# An antibody Fv against a carboxymuconolactone decarboxylase family protein

The target is a carboxymuconolactone decarboxylase family protein from Hyphomicrobiales.

Target sequence: MAIDLDRIPSTYLQDYHPEVGDSFKAMRQAIATGPLDYETCEYIVIASFAQAGFEEPLKIHVTRMLNRGTPIANVKHAVEVTLGATTPLFAVVRALRWIDEAVAENAKA

Starting Fv: VH: QVQLQQSGPELVRPGVSVKISCKGSGYTFTNHPMHWVKQSHAKSLEWIGVFYTKYDAPNYNQKFKGRATMTVDKSSSTAYMELARLTSEDSAIYYCARGTDYGLPYYSMEYWGQGTSVTVSS VL: DIVLTQSPASLAVSLGQRATISCRASESVEFWELDYLNWFQQKPGQPPKLLISAASKLESGVPARFIGSGSGTDFSLNIHPVEEDDTAMYFCQQDNKQPLTFGGGTKLEIK

This is the structural model for those sequences.
């Protein structure tokens, strides 16, 4: 089966190496049993992608939050709150621009 | 005990609007999105859209955008769906369905209203 | 839009045997920790009833003889052993990408 390079990384891994992909999925499911609700976990994940400079995963997760009705201001604020801790100004602004791009791309869909 | 109570059957002429109500009870209304689904016949289920009660915002299936209007009244825990400019193709059963709590990762339509039959006849 | 193709369109199964209903998605309904694929049962004159969420999570009050499986694009609902009460329409439904979409439905009869 041909691998769709537009798929998310965990899906690629599961197609390529099912045992490893299944283990990643199980690990994510175990993490999800923790006390933080899904939206809070996604804000943390998005802020981590912003700090790391991971454009595509950030946009994928932002789009999913928008399609759950989450206000764009909340997503942006999750990124902003890391400024002054470990995320420098340029990375925060870069991520805020990526969020704007994801909103524009989602509006065309 | 979660319950979704819909308004009664509608028999209407083409060209008018219908507004269906869905009153939720037994849960915190603003902790769950409200979906609307059309069923024209036994094998034809179509998602109309979802109202995000927490964020006071709708999202519509493009097929229904411009004709369907979803609103809520939080004080009465009641959702509404209005469908305009009805034709015979709009004759169907319309359901409200409560989605999962916003704190969970998935959108499962856990509880459904009893359905509202809309018949459009000339 | 993600198209869900169910097969068969109808089946008749002897009491106590196994019914298998498949659902194929036109694109993956998997994201990170979950497959966003649900199964519904609908009896005549009733609203749909959620049986399975997240491909395999059995909903409260649903008998363990209903088993959902699969991932990505290929999913199945197994009913074993089938009982008289299982005569119904069955739908898969995805909530990975809006608009949310349903399969074309499978009619199960107990012969």
């Amino acid at each position: 089966m041909a691998i769709d390079l537009d798929r998310i990384p965990s899906t690629y891994l599961q197609d390529y190496h099912p045992e490893v992909g299944d283990s990643f999925k199980a690990m994510r499911q175990a993490i999800a049993t923790g006390p933080l609700d899904y939206e809070t976990c996604e804000y943390i994940v998005i802020a981590s992608f912003a700090q790391a400079g991971f454009e595509e995963p950030l946009k994928i997760h932002v789009t999913r939050m928008l399609n759950r009705g989450t206000p764009i201001a909340n997503v942006k604020h999750a990124v902003e709150v890391t400024l002054g801790a470990t995320t420098p100004l340029f990375a925060v602004v870069r991520a805020l621009r990526w969020i704007d791009e994801a909103v524009a791309e989602n509006a065309k869909a | 005990q979660v319950q979704l109570q819909q308004s009664g059957p509608e028999l209407v002429r083409p060209g008018v609007s219908v507004k269906i109500s869905c009153k939720g009870s037994g849960y915190t209304f603003t902790n769950h999105p409200m979906h609307w689904v059309k069923q024209s016949h036994a094998k034809s289920l179509e998602w109309i859209g979802v109202f995000y009660t927490k964020y006071d915002a709708p999202n519509y299936n493009q097929k229904f955008k411009g004709r369907a209007t979803m609103t809520v009244d939080k004080s009465s825990s009641t959702a509404y769906m209005e469908l305009a400019r009805l034709t015979s193709e709009d004759s169907a059963i319309y359901y409200c369905a409560r989605g999962t709590d916003y704190g969970l990762p998935y959108y499962s339509m856990e509880y459904w209203g009893q359905g509202t039959s809309v018949t459009v006849s000339s | 839009d993600i198209v869900l193709t169910q097969s068969p369109a109808s089946l008749a199964v002897s009491l106590g045997q196994r019914a298998t209903i498949s659902c194929r998605a036109s694109e993956s309904v998997e994201f990170w920790e979950l497959d966003y694929l649900n199964w519904f049962q609908q009896k005549p004159g009733q609203p749909p009833k959620l049986l399975i969420s997240a491909a395999s999570k059995l909903e409260s009050g649903v008998p363990a003889r209903f088993i959902g499986s699969g991932s990505g694009t290929d999913f199945s609902l197994n009913i074993h052993p089938v009982e008289e009460d299982d005569t119904a329409m069955y739908f898969c439904q995805q909530d990975n990408k809006q608009p949310l979409t349903f399969g074309g439905g499978t009619k199960l009869e107990i012969k």

All structures and outcomes here are computed predictions, unverified by experiment.

## The light-chain loops and CDR-H2

The first mutant, H:Y107I/L:F31Y/L:D95L/L:N96V, shows a large decrease in predicted binding from the starting design, our initial reference. (H: and L: mark the heavy and light chains, each numbered sequentially; unprefixed residues are the target's.) L:F31 packs against I8, I60, H61 and R64, whereas tyrosine keeps only I60 and R64. L:V96 loses both hydrogen bonds to R64, and H:I107 loses those to the backbone of N67 and R68. Position L:95 has no steady contact either way. The losses probably add up.

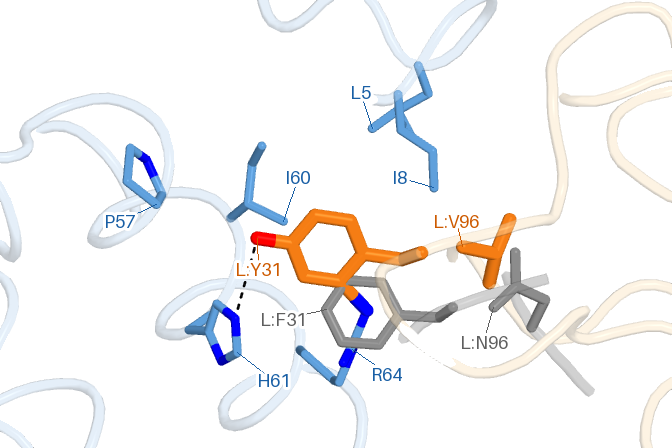
L:F31Y and L:N96V near I8, I60, H61 and R64, with old side chains gray, new ones orange and target residues blue. In every panel, a dashed line is a polar contact in that particular model; the text follows the consensus of the predictions, so the two can differ.

H:Y52K/H:Y55F/H:L104Q/L:F31V greatly weakens predicted affinity. The mutant cannot be placed reliably, so only the old contacts can guide us. In CDR-H2, H:Y52 lies against R68 and G69, and H:Y55 hydrogen-bonds to E39, which phenylalanine cannot do. In CDR-H3, H:L104 binds R68 through its backbone.

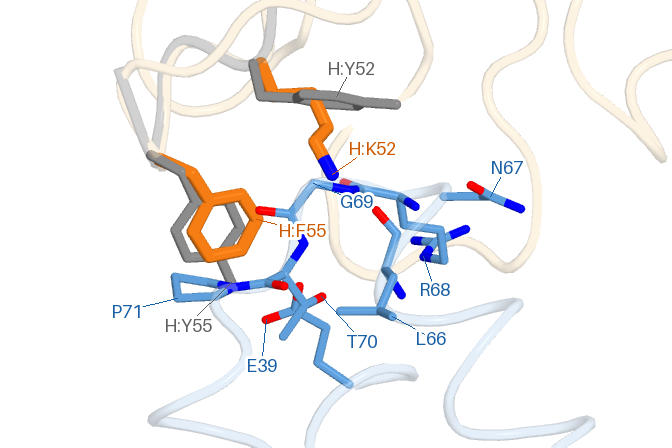
H:Y52K and H:Y55F, laid onto the earlier design's pose, near E39 and N67 to P71.

With L:F31Y/L:Y36F, the modelled interface binds worse. L:Y31 gains a hydrogen bond to H61 but again loses I8, while L:F36 settles against R64. Both changes are in CDR-L1, and the new contacts may not repay the lost hydrophobic one.

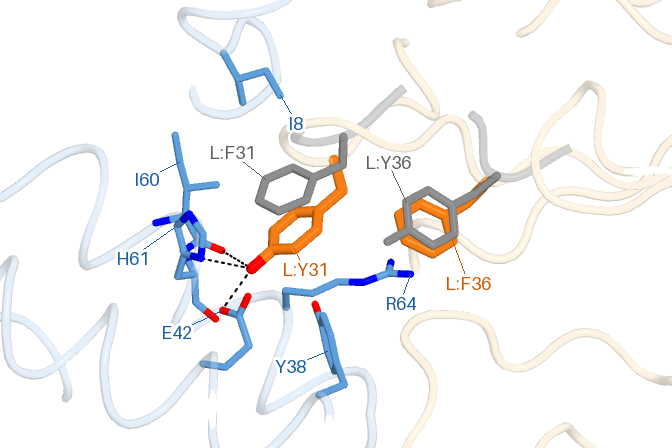
L:F31Y and L:Y36F near I8, Y38, I60, H61 and R64.

H:Y52N/H:Y106F/L:E33R is predicted to be a far poorer binder, again with no trustworthy pose. It removes the H:Y52 ring and alters H:Y106, which only grazes R68. L:E33 packs against R28 and Q29, so arginine there might be repelled by R28. The starting design remains the reference.

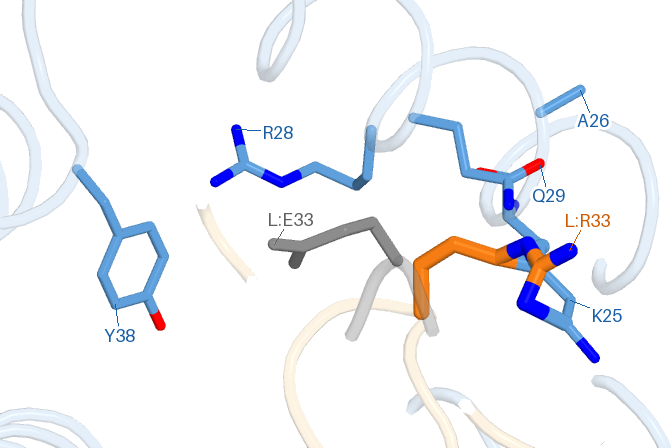
L:E33R near K25, R28 and Q29.

## The heavy chain at Y38 and R68

After H:G103K/H:P105M/L:L100Y, the binder shows a predicted gain in affinity. H:K103 keeps the backbone hydrogen bond with Y38 and adds packing against D37, a plausible partner for lysine. H:M105 reaches A32 as well as Y38 but gives up a backbone bond to R68, and L:Y100 just brushes N67. No single change can take the credit, and all three enter the reference.

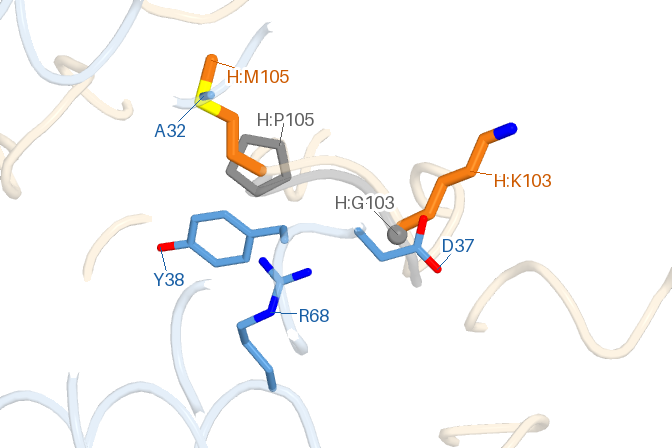
H:P105M and H:G103K near A32, D37, Y38 and R68.

H:Y52F/H:A57N pushes predicted binding upward. H:F52 loses the hydrogen bond to the N67 backbone but packs along N67, R68 and G69, suggesting that the ring matters more than its hydroxyl. H:N57 bonds to the G69 backbone, where alanine made no steady contact. Across the interface, L:W32 picks up F49. Both changes are carried forward.

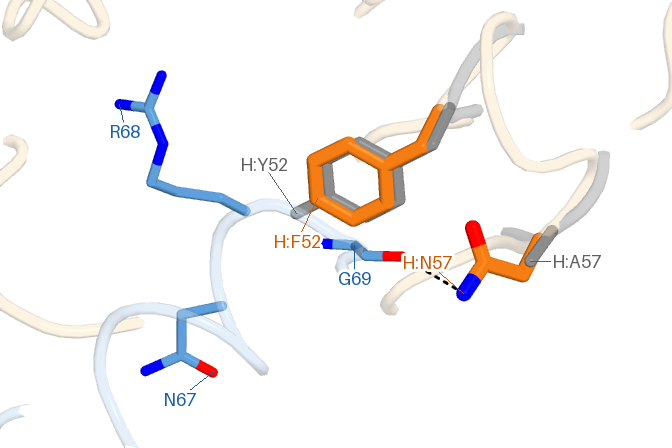
H:Y52F and H:A57N near N67, R68 and G69.

For H:M105P/H:Y106S/H:Y107L/L:E30D, computed binding increases. The restored proline recovers the backbone bond to R68, leucine maintains the packing of H:107 on R68, and H:106 stays peripheral. The shorter L:D30 keeps Q14 and exchanges a salt bridge with K25 for a backbone bond to T11. Backbone bonding may explain the gain, and this mutant becomes the reference.

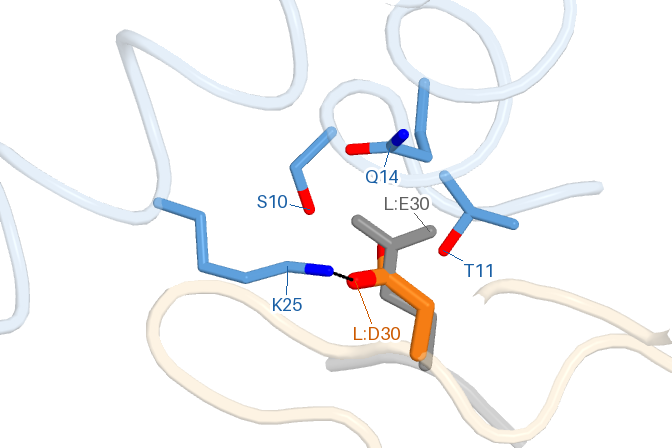
L:E30D near S10, T11, Q14 and K25.

## CDR-H2 at E39 and P71

H:Y55V/H:N59D/L:N96F weakens predicted affinity. Tyrosine spans G69, T70 and P71 while bonding to E39; valine reaches only P71, and the H:N57 bond to G69 disappears too. L:F96 adds packing on I8 and R64 but loses the side-chain bond to R64. Position H:59 stays marginal.

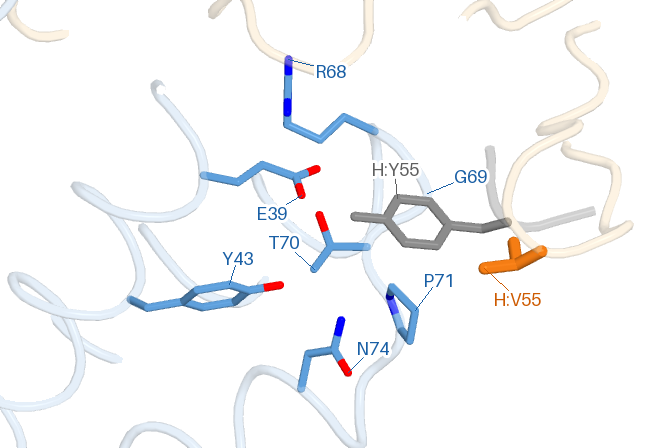
H:Y55V near E39, G69, T70 and P71.

The H:Y55N/L:D30G/L:Y36R mutant also binds worse in the model. H:N55 touches only G69, and the bonds to E39 and from H:N57 are again missing, suggesting that this site needs tyrosine's length. L:G30 loses its hold on T11 and Q14, while L:R36 brings a positive charge close to R64. The reference is unchanged.

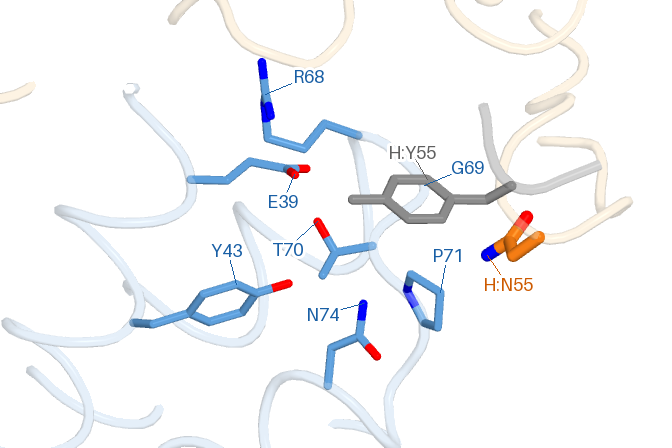
H:Y55N near E39, G69, T70 and P71.

## CDR-L1 and the heavy-chain contacts with R68

H:F52Y/H:P105K/L:F31M is expected to be a much poorer binder than the reference. Tyrosine regains its bond to N67, but H:K105 loses the backbone bond to R68, and L:M31 loses I8 and H61. An earlier improved mutant also lacked that R68 bond, so I suspect the missing L:F31 ring contributes.

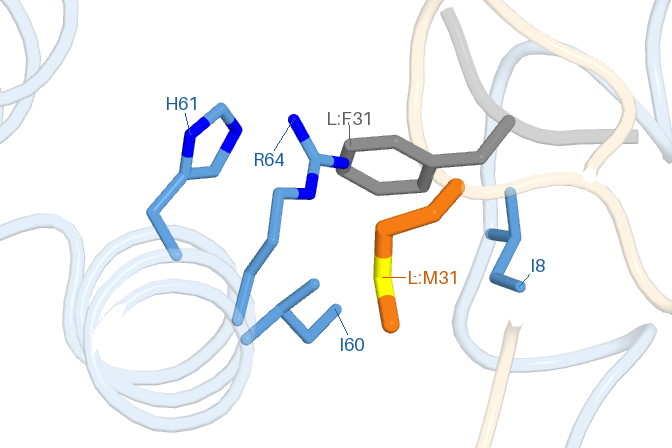
L:F31M near I8, I60, H61 and R64.

After L:F31Q/L:W32I, the model shows a loss in affinity. Glutamine retains only R64. Tryptophan contacts F24, R28, V45, F49 and H61, whereas isoleucine misses V45 and F49. L:N96 also loses both bonds to R64, and a new salt bridge from L:E33 to R64 apparently cannot compensate.

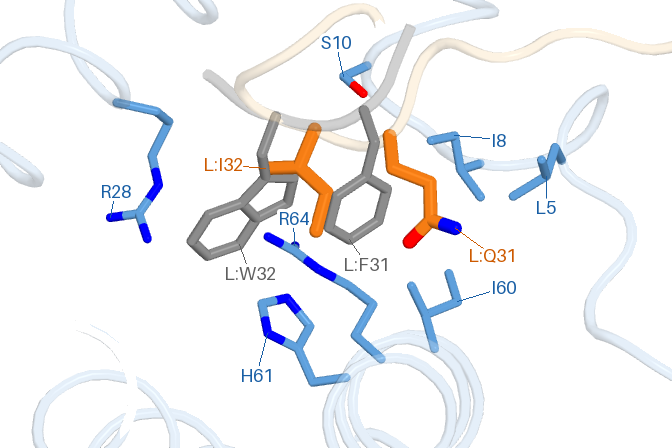
L:W32I and L:F31Q near I8, R28, I60, H61 and R64.

H:F52L/L:D30S pushes predicted binding sharply downward. Leucine keeps G69 but loses R68, and its neighbors suffer: H:Y55 leaves G69 and T70, and H:N57 loses its bond. The ring may help seat the whole loop. Meanwhile, L:S30 gives up the T11 bond and Q14 packing.

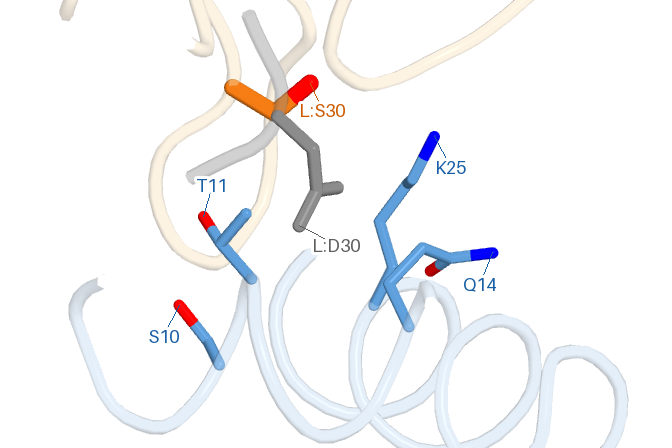
L:D30S near S10, T11, Q14 and K25.

For H:F52L/H:P105L/L:S28Q, computed binding falls steeply. H:L52 again loses R68, and the H:N57 bond goes with it. H:L105, like methionine, reaches A32 but lacks proline's backbone bond to R68. New packing by L:Q28 on D6 and T11 does not rescue the mutant.

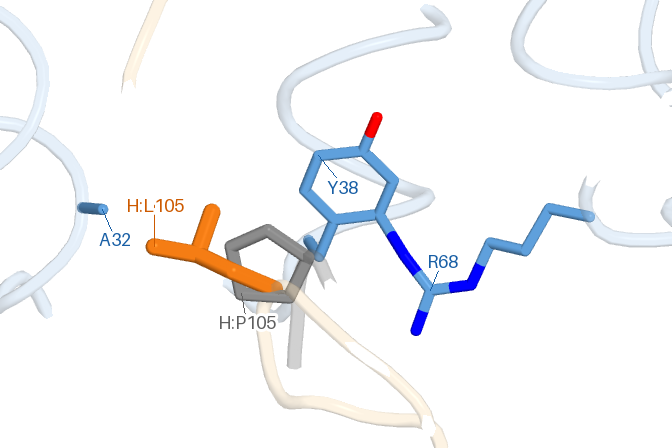
H:P105L near A32, Y38 and R68.

L:D30Y/L:N96H leaves predicted affinity about where it is, and the reference stays. L:Y30 keeps the backbone bond to T11 and spreads over S10, T11, Q14 and K25. L:H96 keeps a side-chain bond to R64 but loses the backbone one. Either both changes are tolerated or their effects cancel.

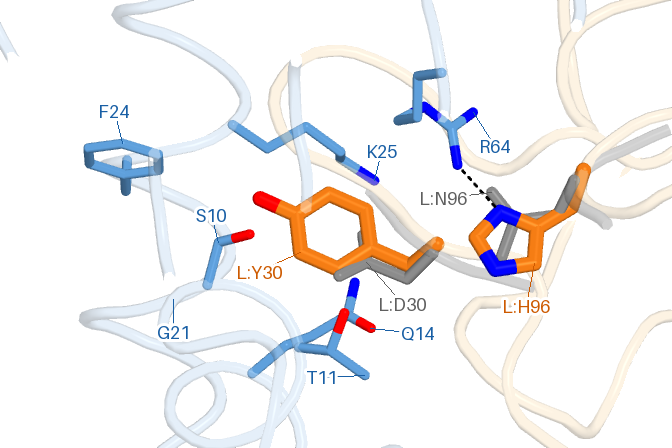
L:D30Y and L:N96H near S10, T11, Q14, K25 and R64.

With H:S106K/L:W32L, the modelled interface binds worse. H:106 barely reaches R68 with either side chain, whereas L:L32 only grazes its surroundings and loses V45 and F49 entirely. The missing tryptophan bulk is the likelier cause, though lysine near R68 may contribute.

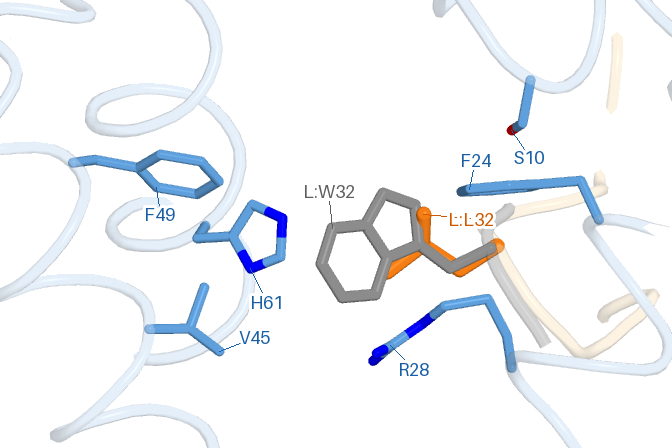
L:W32L near F24, R28, V45, F49 and H61.

H:F52M/H:Y102E/L:F31L/L:Y36F is predicted to bind far more poorly. H:M52 keeps R68 and G69, H:E102 keeps its backbone bond to R68, and L:F36 packs on R64. The clearest losses are I8 and I60 from L:L31, and the side-chain bond from L:N96 to R64, though these may not explain the whole drop.

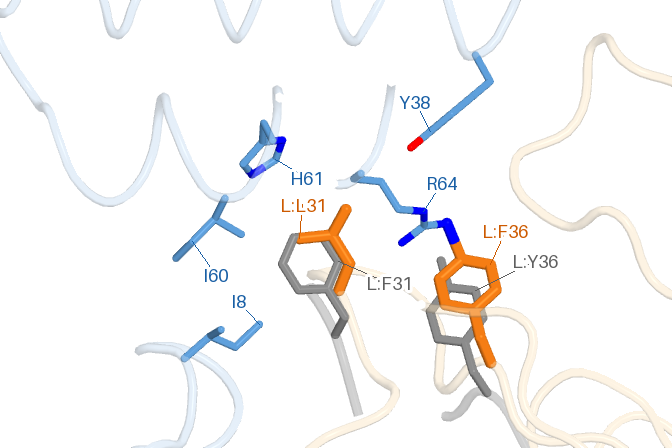
L:F31L and L:Y36F near I8, Y38, I60, H61 and R64.

## The whole interface

The best design is the last reference, carrying H:Y52F/H:A57N/H:G103K/H:Y106S/H:Y107L/L:E30D/L:L100Y. Its modelled interface is confident, and it is predicted to bind far better than the start.

Final Fv: VH: QVQLQQSGPELVRPGVSVKISCKGSGYTFTNHPMHWVKQSHAKSLEWIGVFFTKYDNPNYNQKFKGRATMTVDKSSSTAYMELARLTSEDSAIYYCARGTDYKLPSLSMEYWGQGTSVTVSS VL: DIVLTQSPASLAVSLGQRATISCRASESVDFWELDYLNWFQQKPGQPPKLLISAASKLESGVPARFIGSGSGTDFSLNIHPVEEDDTAMYFCQQDNKQPYTFGGGTKLEIK

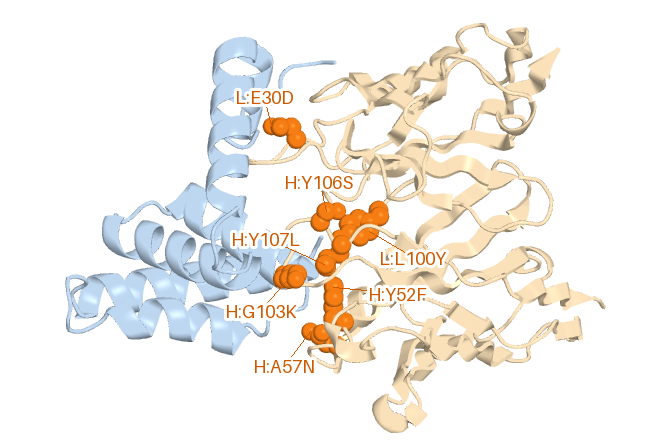
The final complex, with the target pale blue, the binder pale orange and side chains that differ from the start as orange spheres.

## What this target wants

No change was tested alone, so these preferences are inferences. On the light chain, the predictions favor phenylalanine at L:31 against I8, I60, H61 and R64, and tryptophan at L:32 reaching V45 and F49. Around them, they favor a hydrogen-bonding side chain at L:96 for R64 and a backbone bond from L:30 to T11, which aspartate or tyrosine provides. L:E33 beside R28 and the L:D35 salt bridge with K25 persist from the start.

On the heavy chain, they favor an aromatic ring at H:52 over R68 and G69, tyrosine at H:55 for E39, and asparagine at H:57 for the G69 backbone, with H:K54 still paired to E39. CDR-H3 holds R68 and Y38 largely through backbone bonds, and does best with lysine at H:103 beside D37, proline at H:105 and leucine at H:107 against R68.

The predictions argue against replacing L:F31, even with tyrosine, against shrinking L:W32 or H:Y55, and against non-aromatic residues at H:52. More tentatively, they disfavor new positive charge beside R28 or R64.